Designing a minibinder for a HEPN AbiU2-like protein

The target is a HEPN AbiU2-like domain-containing protein from Burkholderiales.

Target sequence: MKPDYSFENQLKSLEHEANVIANYTYAEMTIQHAASQSKKLLDHLNETPTFWISCTAALQSAAYIALGRVFDQKSPYNLEALMISMERDLTIFGRDALAHRKRNGATSDPAWLDAYLSAAHYPTKADVARLRRNIEKYRCVYERAIMPVRHQYLAHRQAHGNTKVQALFARGKVADLWRLSTFLVRLHSALWGLLHNGRKPLLTPVRFSVNRIYADSSRNSRPHEQIVRETRALMKALEQLPKSSFRS

Starting binder: MSDEEDMVPELRKAFRKIKRAMKKLKKAGKSPEEIYEIFLKARGKAPRSIWFHLQLAYSNAGEKVWSDDFDD

The predicted pose of the binder on its target:
């Protein structure tokens, strides 16, 4: 099947990959963070250590594979294709296009629409250039830290044992995986907000942390925030399990 | 990222020991694969009840030891 290069389909592809990468990365980070702070939890996880070691390795491996689909220059739905589709037709971000999306099939214009469209941001060549500079920055991180690990030992190799894969993941730092995952979420959010809400596409430096996501749980959350909450809740439930089965 | 300061003492102690050993092995020319194989032999001699603890310490140590090779 030939890829559809429309901006909207490319943005949907980025949404999917960003969510997949974030789910795997943040689940692993949440487990590690919770376990590092609680001896009681560590003791529980150490009752089934092979399972947890295998699960965290699998989450990391799957995240590396998905990063390749986004950053690899040979991938058909990479970030370059996304930016080319944006540049090819900036009219999709124009006043008429935004108005159409905001009407959402309504037969008459809401009273707020004209004021909204007058306040909206419409992208410029400077916006595109800024987005491309940021994409290039993070593509360099991927190429330096992730691509050697992914290319040599993941997905298409059946001869290598799990042990070799884990050793290579030590070189592909968790911090770089987190940095790349966070960037993709921010990029999607910026482009989505531009397309649907006419917001300036700023890659606001937001430090994601499991504690910050948990503190914001009173709001509707994005899928990646949901995985942090669910994983933390699971770790808390495991921590609360009595050891009485071993004491009684 | 103040992970070491936030670690429970048992994890922090293992982290520091593994980090020191890993730095020595890296300076001796060992590859990441060779270092991990040495770690696995040492982990295999430990009780299974601390294997996840040791794996977590190893992962954190590797992040510190190898970060200087990739930072610009």
């Amino acid at each position: 099947m030939k890829p559809d290069y429309s901006f909207e389909n490319q943005l949907k592809s980025l949404e999917h990959e960003a969510n997949v990468i974030a789910n795997y990365t943040y689940a692993e980070m949440t487990i590690q963070h919770a376990a590092s702070q609680s001896k009681k939890l560590l003791d529980h996880l150490n009752e089934t250590p092979t399972f947890w070691i295998s699960c965290t390795a699998a989450l990391q491996s799957a995240a590396y594979i998905a990063l390749g689909r986004v950053f690899d220059q040979k991938s058909p739905y990479n970030l370059e294709a996304l930016m080319i589709s944006m540049e090819r037709d900036l009219t999709i971000f124009g006043r008429d296009a935004l108005a159409h999306r905001k009407r959402n099939g309504a037969t008459s214009d809401p009273a707020w629409l004209d004021a909204y469209l007058s306040a909206a941001h419409y992208p410029t060549k400077a916006d595109v250039a800024r987005l491309r500079r940021n994409i290039e920055k993070y593509r360099c991180v991927y190429e330096r830290a992730i691509m050697p690990v992914r290319h040599q030992y993941l997905a298409h190799r059946q001869a290598h044992g799990n042990t070799k894969v884990q050793a290579l993941f030590a070189r592909g730092k968790v911090a770089d995986l987190w940095r790349l995952s966070t960037f993709l979420v921010r990029l999607h959010s910026a482009l989505w907000g531009l397309l649907h809400n006419g917001r300036k596409p700023l890659l606001t430096p937001v430090r994601f942390s499991v504690n910050r996501i948990y503190a914001d749980s009173s709001r509707n959350s994005r899928p990646h925030e949901q995985i942090v909450r669910e994983t933390r809740a699971l770790m808390k439930a495991l921590e609360q399990l009595p050891k009485s089965s071993f004491r009684s | 990222m103040s992970d070491e300061e936030d670690m429970v003492p048992e994890l922090r102690k293992a982290f520091r020991k593994i980090k020191r050993a890993m730095k020595k092995l890296k300076k001796a020319g060992k590859s990441p694969e060779e270092i991990y194989e040495i770690f696995l032999k040492a982990r295999g001699k430990a009780p299974r009840s601390i294997w996840f603890h040791l794996q977590l310490a190893y992962s954190n140590a590797g992040e510190k030891v190898w970060s200087d090779d990739f930072d610009d």

All structures and changes in binding described here come from prediction, not measurement.

1. What does E63D + W66F do to the starting binder? Glu63 rests against target Lys173 and Val174, hydrogen-bonding to the latter's backbone, while Trp66 grazes target Ala170 and Lys173. The pair is predicted to improve binding and becomes the reference, the design that later rounds build on and are compared with. Asp63 bonds to the target backbone at Val174 and Ala175, and Phe66 meets target Arg171 and makes a backbone hydrogen bond with Lys173. The shorter acid may fit this backbone better, though either replacement could be responsible.

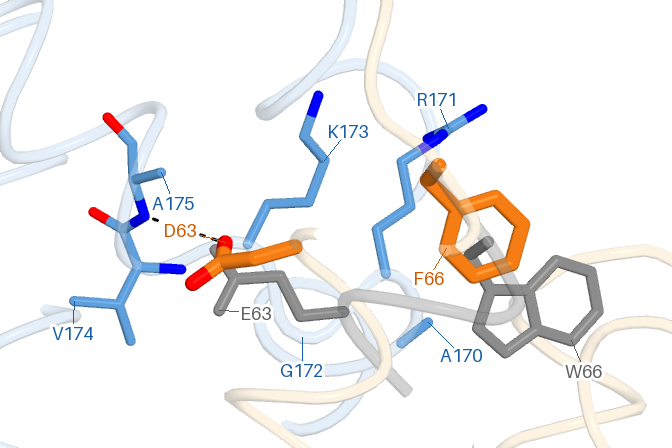
E63D + W66F beside target Ala170 to Ala175, with old side chains gray, new ones orange and target residues blue. These views use one predicted model apiece and draw its polar contacts as dashes; the text follows the consensus of the predictions, so the two can differ.

2. How does E10R + Y58R fare? Glu10 forms a salt bridge with target Lys39 but also lies near Asp43, and Tyr58 brushes target Phe169 and Ala170. The calculation strongly disfavors this round, so the reference stands. No reliable pose emerges, leaving repulsion between Arg10 and target Lys39 only a possible explanation.

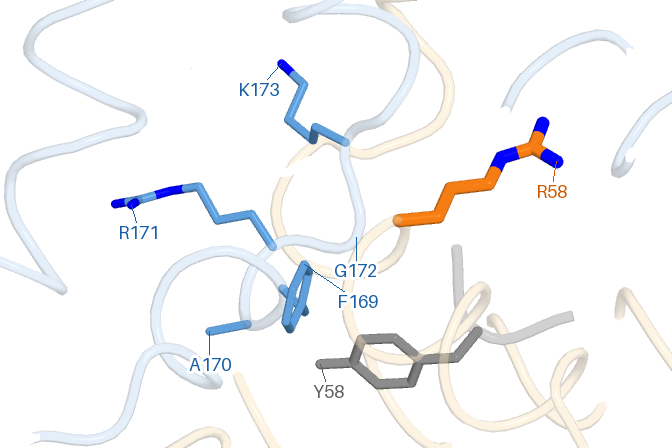
Y58R overlaid on the reference pose, near target Phe169 to Lys173.

3. What follows from G62V + D63Q? In binder helix 3, Gly62 hardly reaches target Lys173, and Asp63 holds the target backbone at Val174 and Ala175. The result is a predicted loss, and neither replacement is kept. Val62 meets target Arg171, while Gln63 bonds to the target backbone at Gly172 and Val174. A neutral amide may grip this site less well than a carboxylate.

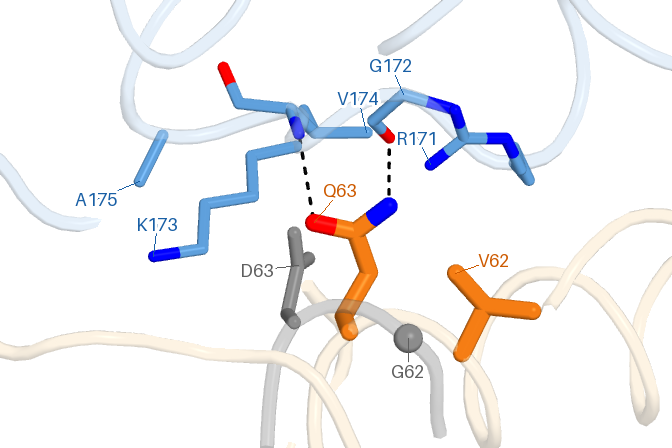
G62V + D63Q beside target Arg171 to Ala175.

4. What about E33F + F66M + D68N? Glu33 touches target Pro148, Phe66 lies against target Arg171 and Lys173, and Asp68 pairs with target Arg144. This variant underperforms in silico and is dropped. Phe33 reaches target Gln152, Leu168 and Arg171, but Met66 makes only faint contact and Asn68 gives up the salt bridge. The new packing probably fails to repay those losses.

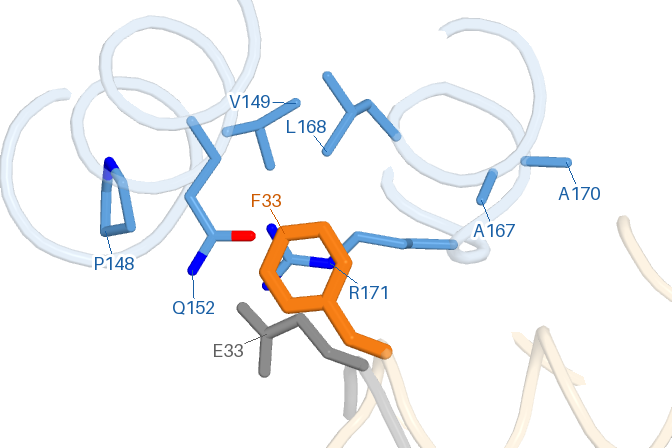
E33F among target Pro148, Gln152, Leu168 and Arg171.

5. What happens at the binder's ends with S2H + D72W? Ser2 hydrogen-bonds to target His33 and Ser36, and Asp72 forms a salt bridge with target Arg186. Predicted binding is about the same, and the reference stays. His2 leans on target His33, and Trp72 on target Tyr138 and Arg179, perhaps an even trade of polar bonds for packing.

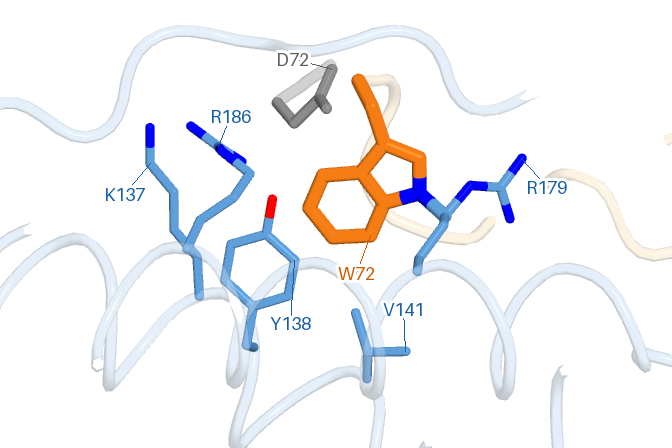
D72W near target Tyr138, Arg179 and Arg186.

6. How does S59A + F66K compare? Ser59 skims target Gln32 and Val174, while Phe66 sits against target Arg171 and Lys173. The pair is computed to be highly unfavorable and is discarded. The pose is too uncertain to show new contacts, but a lysine beside those positive target residues could be repelled.

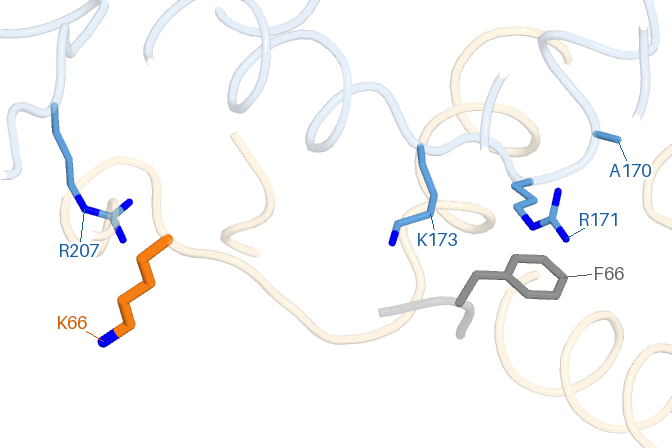
F66K overlaid on the reference pose, near target Ala170, Arg171 and Lys173.

7. What comes of Y36W + F70Y? Tyr36 covers target Gln166, Phe169 and Ala170, and Phe70 nestles among target Lys137, Tyr138, Val141 and Arg179. These replacements are predicted to impair binding and are left behind. Trp36 loses target Ala170, and Tyr70 loses target Lys137 and Tyr138. A larger ring or an added hydroxyl may fit less snugly.

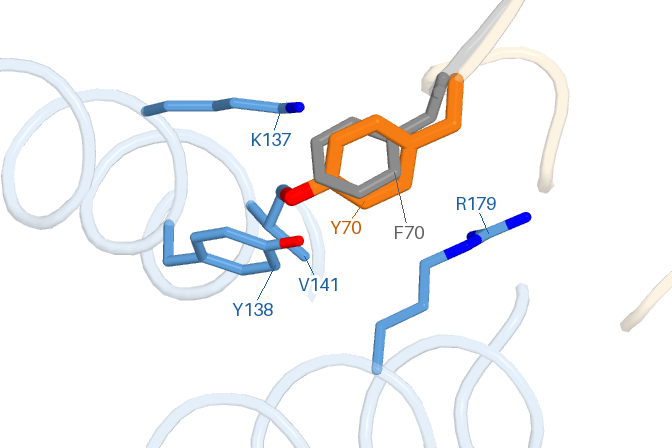
F70Y with target Lys137, Tyr138, Val141 and Arg179.

8. What is the effect of M1Y + G62D? Met1 contacts target Met29 and Trp178, and Gly62 is just within reach of target Lys173. A large predicted loss leaves the reference in place. The binder shifts, Tyr1 finds no stable partner, and Asp62 scarcely engages target Lys173 despite their opposite charges. Losing the methionine's packing or the glycine's backbone freedom could contribute.

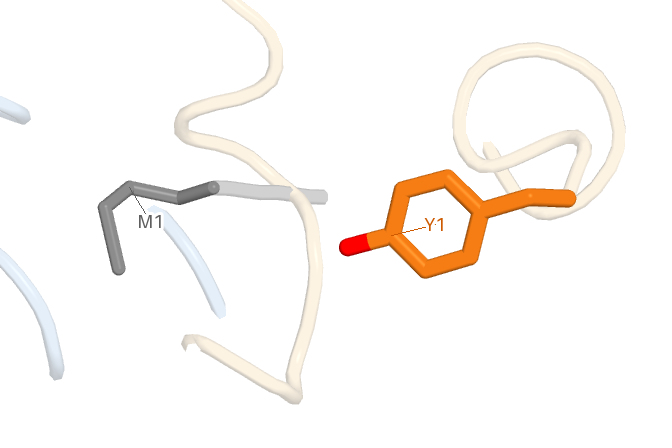
M1Y with the earlier binder overlaid on the new pose and no target residue near enough to draw.

9. Where does S59K + G62L lead? Ser59 has only glancing contact with target Gln32 and Val174, as Gly62 does with target Lys173. The variant outperforms the reference in silico and takes its place. Lys59 hydrogen-bonds to target Gln60, and Leu62 lies across target Ala170, Arg171 and Lys173. The longer side chains seem to reach surface that the small ones leave unused.

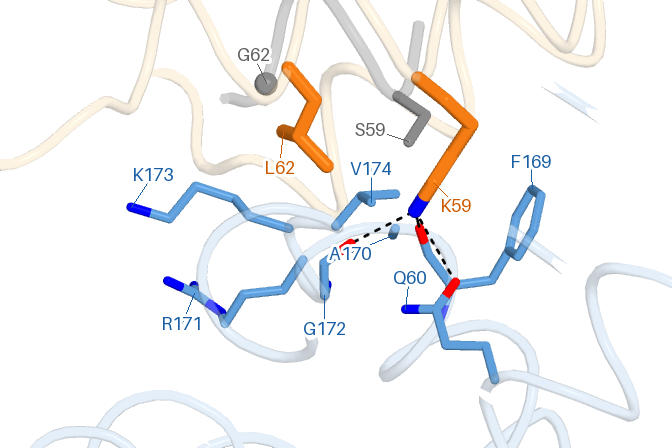
S59K + G62L with target Gln60 and Phe169 to Val174.

10. How does S2I + H53Q + N60L turn out? Ser2 hydrogen-bonds to target Ser36, His53 touches target Leu42 and bonds to Asn46, and binder Asn60 has no lasting contact. The set is favored by the calculation and becomes the reference. Ile2 settles along target Gln32, His33 and Ser36, Gln53 preserves the histidine's contacts, and Leu60 grazes target Gln32. Added nonpolar packing is a plausible reason, although no replacement is tested alone.

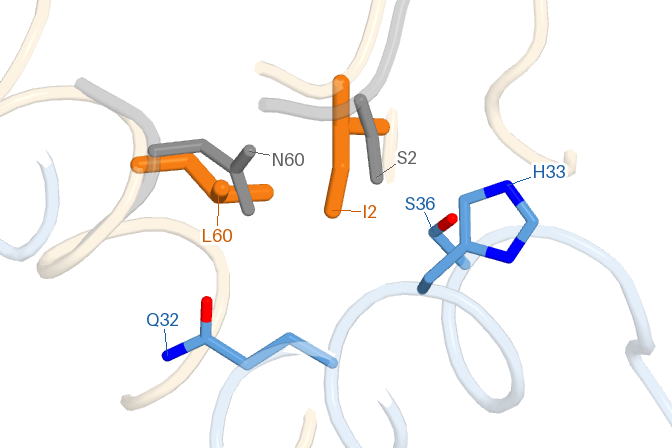
S2I + N60L near target Gln32, His33 and Ser36.

11. What does V8R + D63N bring? Val8 bonds backbone to backbone with target Ser36 and touches Gln37 and Ser38; binder Asp63 bonds to the target backbone at Val174 and Ala175. The round is computed to be unfavorable and is not carried forward. Arg8 retains the valine's contacts, but Asn63 loses its hydrogen bonds. Since asparagine is close to aspartate in size, the negative charge may be what matters.

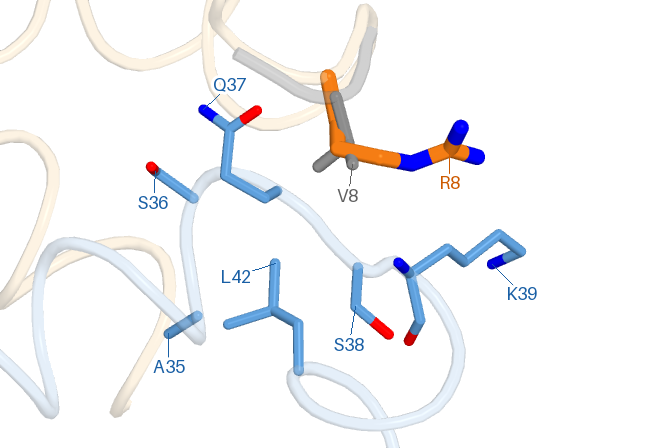
V8R beside target Ser36, Gln37 and Ser38.

12. And P32Y + D63L? Pro32 sits against target Ala170 and Arg171, while Asp63 touches target Lys173 and bonds to the backbone just beyond it. The calculation disfavors the pair, so the reference holds. Tyr32 keeps only target Arg171, and Leu63 only target Lys173. A leucine side chain cannot accept hydrogen bonds, which likely contributes.

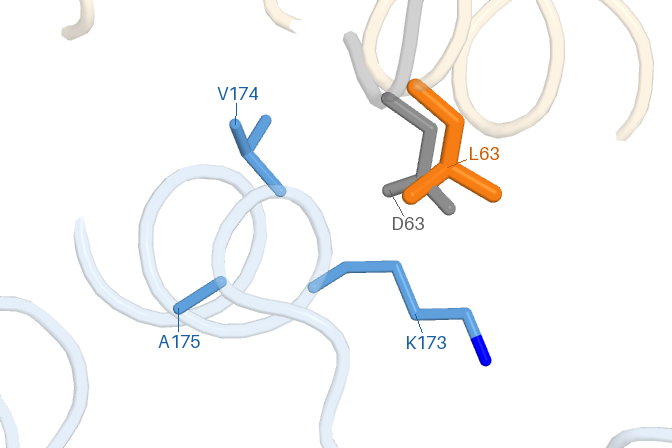
D63L beside target Lys173, Val174 and Ala175.

13. What changes with Q55V + L62Y? Gln55 contacts target Ile53, and Leu62 spans target Ala170, Arg171 and Lys173. Computed binding hardly moves, and the reference is retained. Val55 adds target Phe169, while Tyr62 exchanges target Ala170 for a hydrogen bond to the Arg171 backbone. Binder Lys59 switches its bond from target Gln60 to the Phe169 backbone, so gains and losses may cancel.

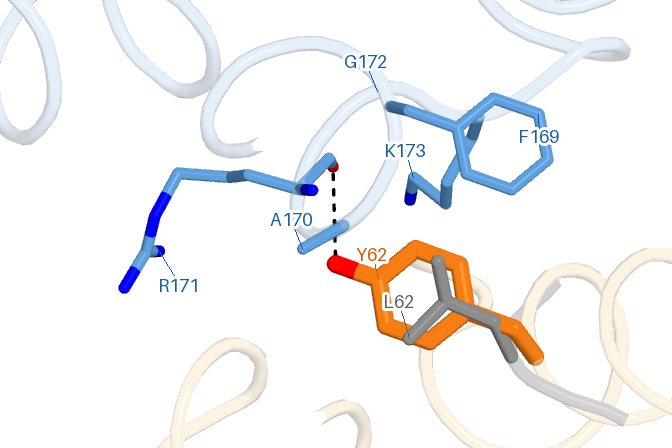
L62Y alongside target Phe169 to Lys173.

14. How does the binder respond to R43K + L62F + F66L? Arg43 brushes target Ile53, Leu62 covers target Ala170, Arg171 and Lys173, and the Phe66 backbone bonds to that lysine. The combination is predicted to impair binding and is set aside. Lys43 remains marginal, Phe62 holds only target Arg171, and Leu66 has no consistent contact. A looser fit here, plus the loss of Asp68's salt bridge to target Arg144, may explain it.

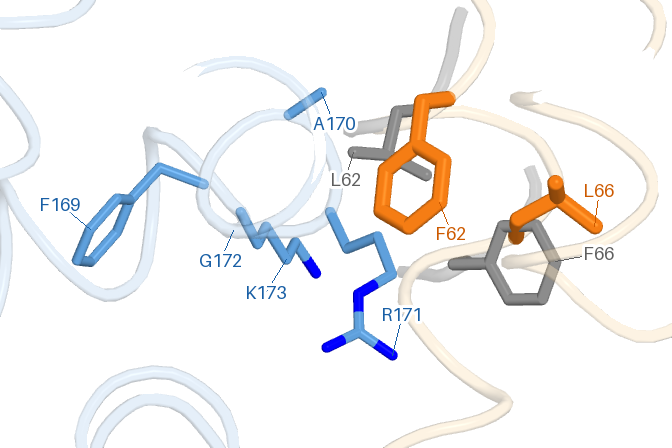
L62F + F66L near target Phe169 to Lys173.

15. What results from E33D + F66W? Glu33 now forms a salt bridge with target Arg171, and the Phe66 backbone bonds to target Lys173. The round is roughly neutral in silico and is not adopted. Asp33 adds a hydrogen bond to target Gln152, and both earlier interactions survive, which may be why little changes.

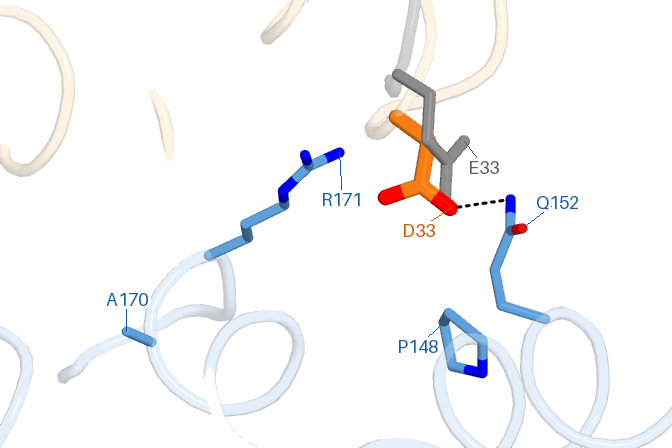
E33D with target Pro148, Gln152, Ala170 and Arg171.

16. How does V8P + F70D perform? Val8 shares a backbone hydrogen bond with target Ser36, and Phe70 occupies the target patch of Lys137, Tyr138, Val141 and Arg179. It is a predicted loss, and the reference remains. Pro8 gains contact with target Lys39 and Leu42 but lacks the amide hydrogen to donate a backbone bond, while Asp70 disengages. Either change could be costly.

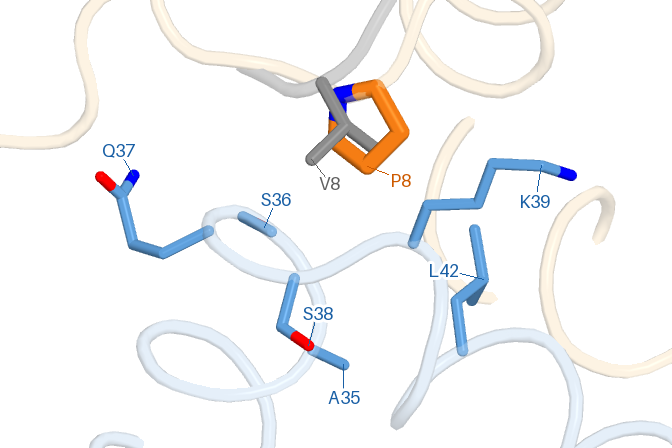
V8P near target Ser36, Ser38, Lys39 and Leu42.

17. What does F52D + L62F + F70D do? Phe52 lies among target Leu42, Leu45, Asn46, Pro49 and Trp52. Binder Leu62 meets target Ala170, Arg171 and Lys173, and binder Phe70 covers the patch around target Tyr138. The variant underperforms by a wide margin in silico and is rejected. Asp52 packs against only target Leu45 and Pro49, Phe62 keeps the leucine's partners, and Asp70 finds none. Putting charges where aromatic rings cover largely nonpolar surface probably accounts for much of the loss.

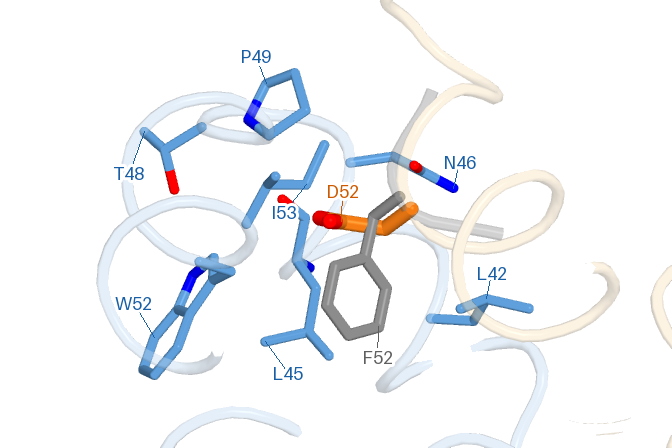
F52D among target Leu42, Leu45, Asn46, Pro49 and Trp52.

18. What difference does V8I + Q53M make? Val8 runs along target Ser36 to Ser38, and Gln53 touches target Leu42 and bonds to Asn46 through both backbone and side chain. Predicted binding is essentially unchanged, so neither is kept. Ile8 adds target Lys39 and Leu42, while Met53 loses the side-chain bond. Both keep their backbone bonds, which may explain the tolerance.

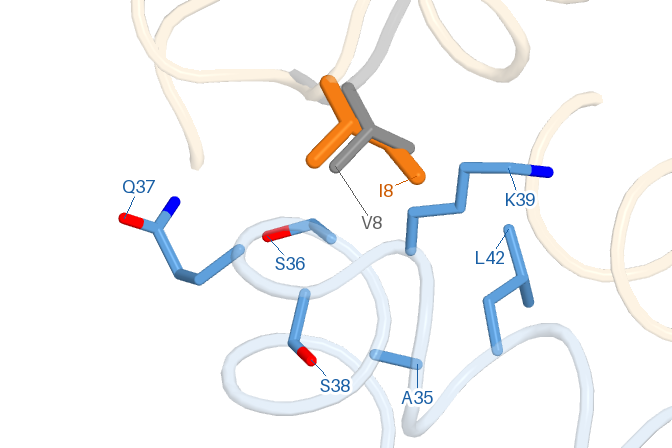
V8I beside target Ser36 to Lys39 and Leu42.

The best design comes from round 10. It carries S2I + H53Q + S59K + N60L + G62L + E63D + W66F and shows a large predicted gain over the start, with a confidently modelled interface.

Final binder: MIDEEDMVPELRKAFRKIKRAMKKLKKAGKSPEEIYEIFLKARGKAPRSIWFQLQLAYKLALDKVFSDDFDD

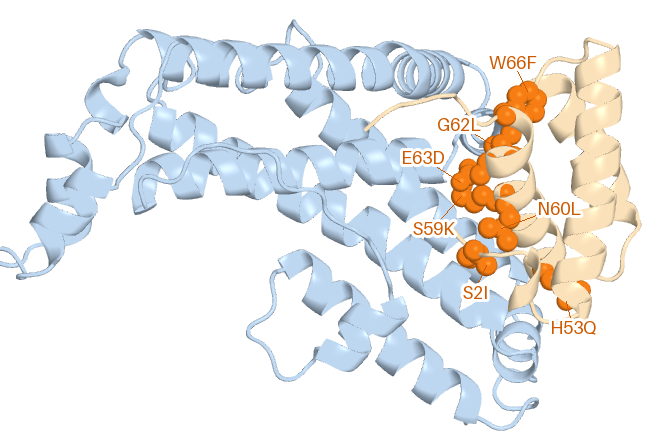
The final complex, with the target pale blue, the binder pale orange and side chains that differ from the start as orange spheres.

What does this target want from a binder? Replacements always come in groups here, so preferences at single positions are inferences. The predictions favor phenylalanine at binder position 52, against target Leu42, Leu45, Pro49 and Trp52, and at 70, against target Tyr138 and Val141. They favor aspartate at 63 for the target backbone at Val174 and Ala175, lysine at 59 for target Glu28 and Gln60, and an acid at 68 for target Arg144. Leucine or tyrosine suits 62, an aromatic ring suits 66, and isoleucine suits 2. Valine or isoleucine at 8 preserves the backbone bond to target Ser36.

The predictions argue against acids at binder positions 52, 62 and 70, neutral residues at 63 and proline at 8. They also suggest caution with positive charges at 10 and 66, which face basic target residues.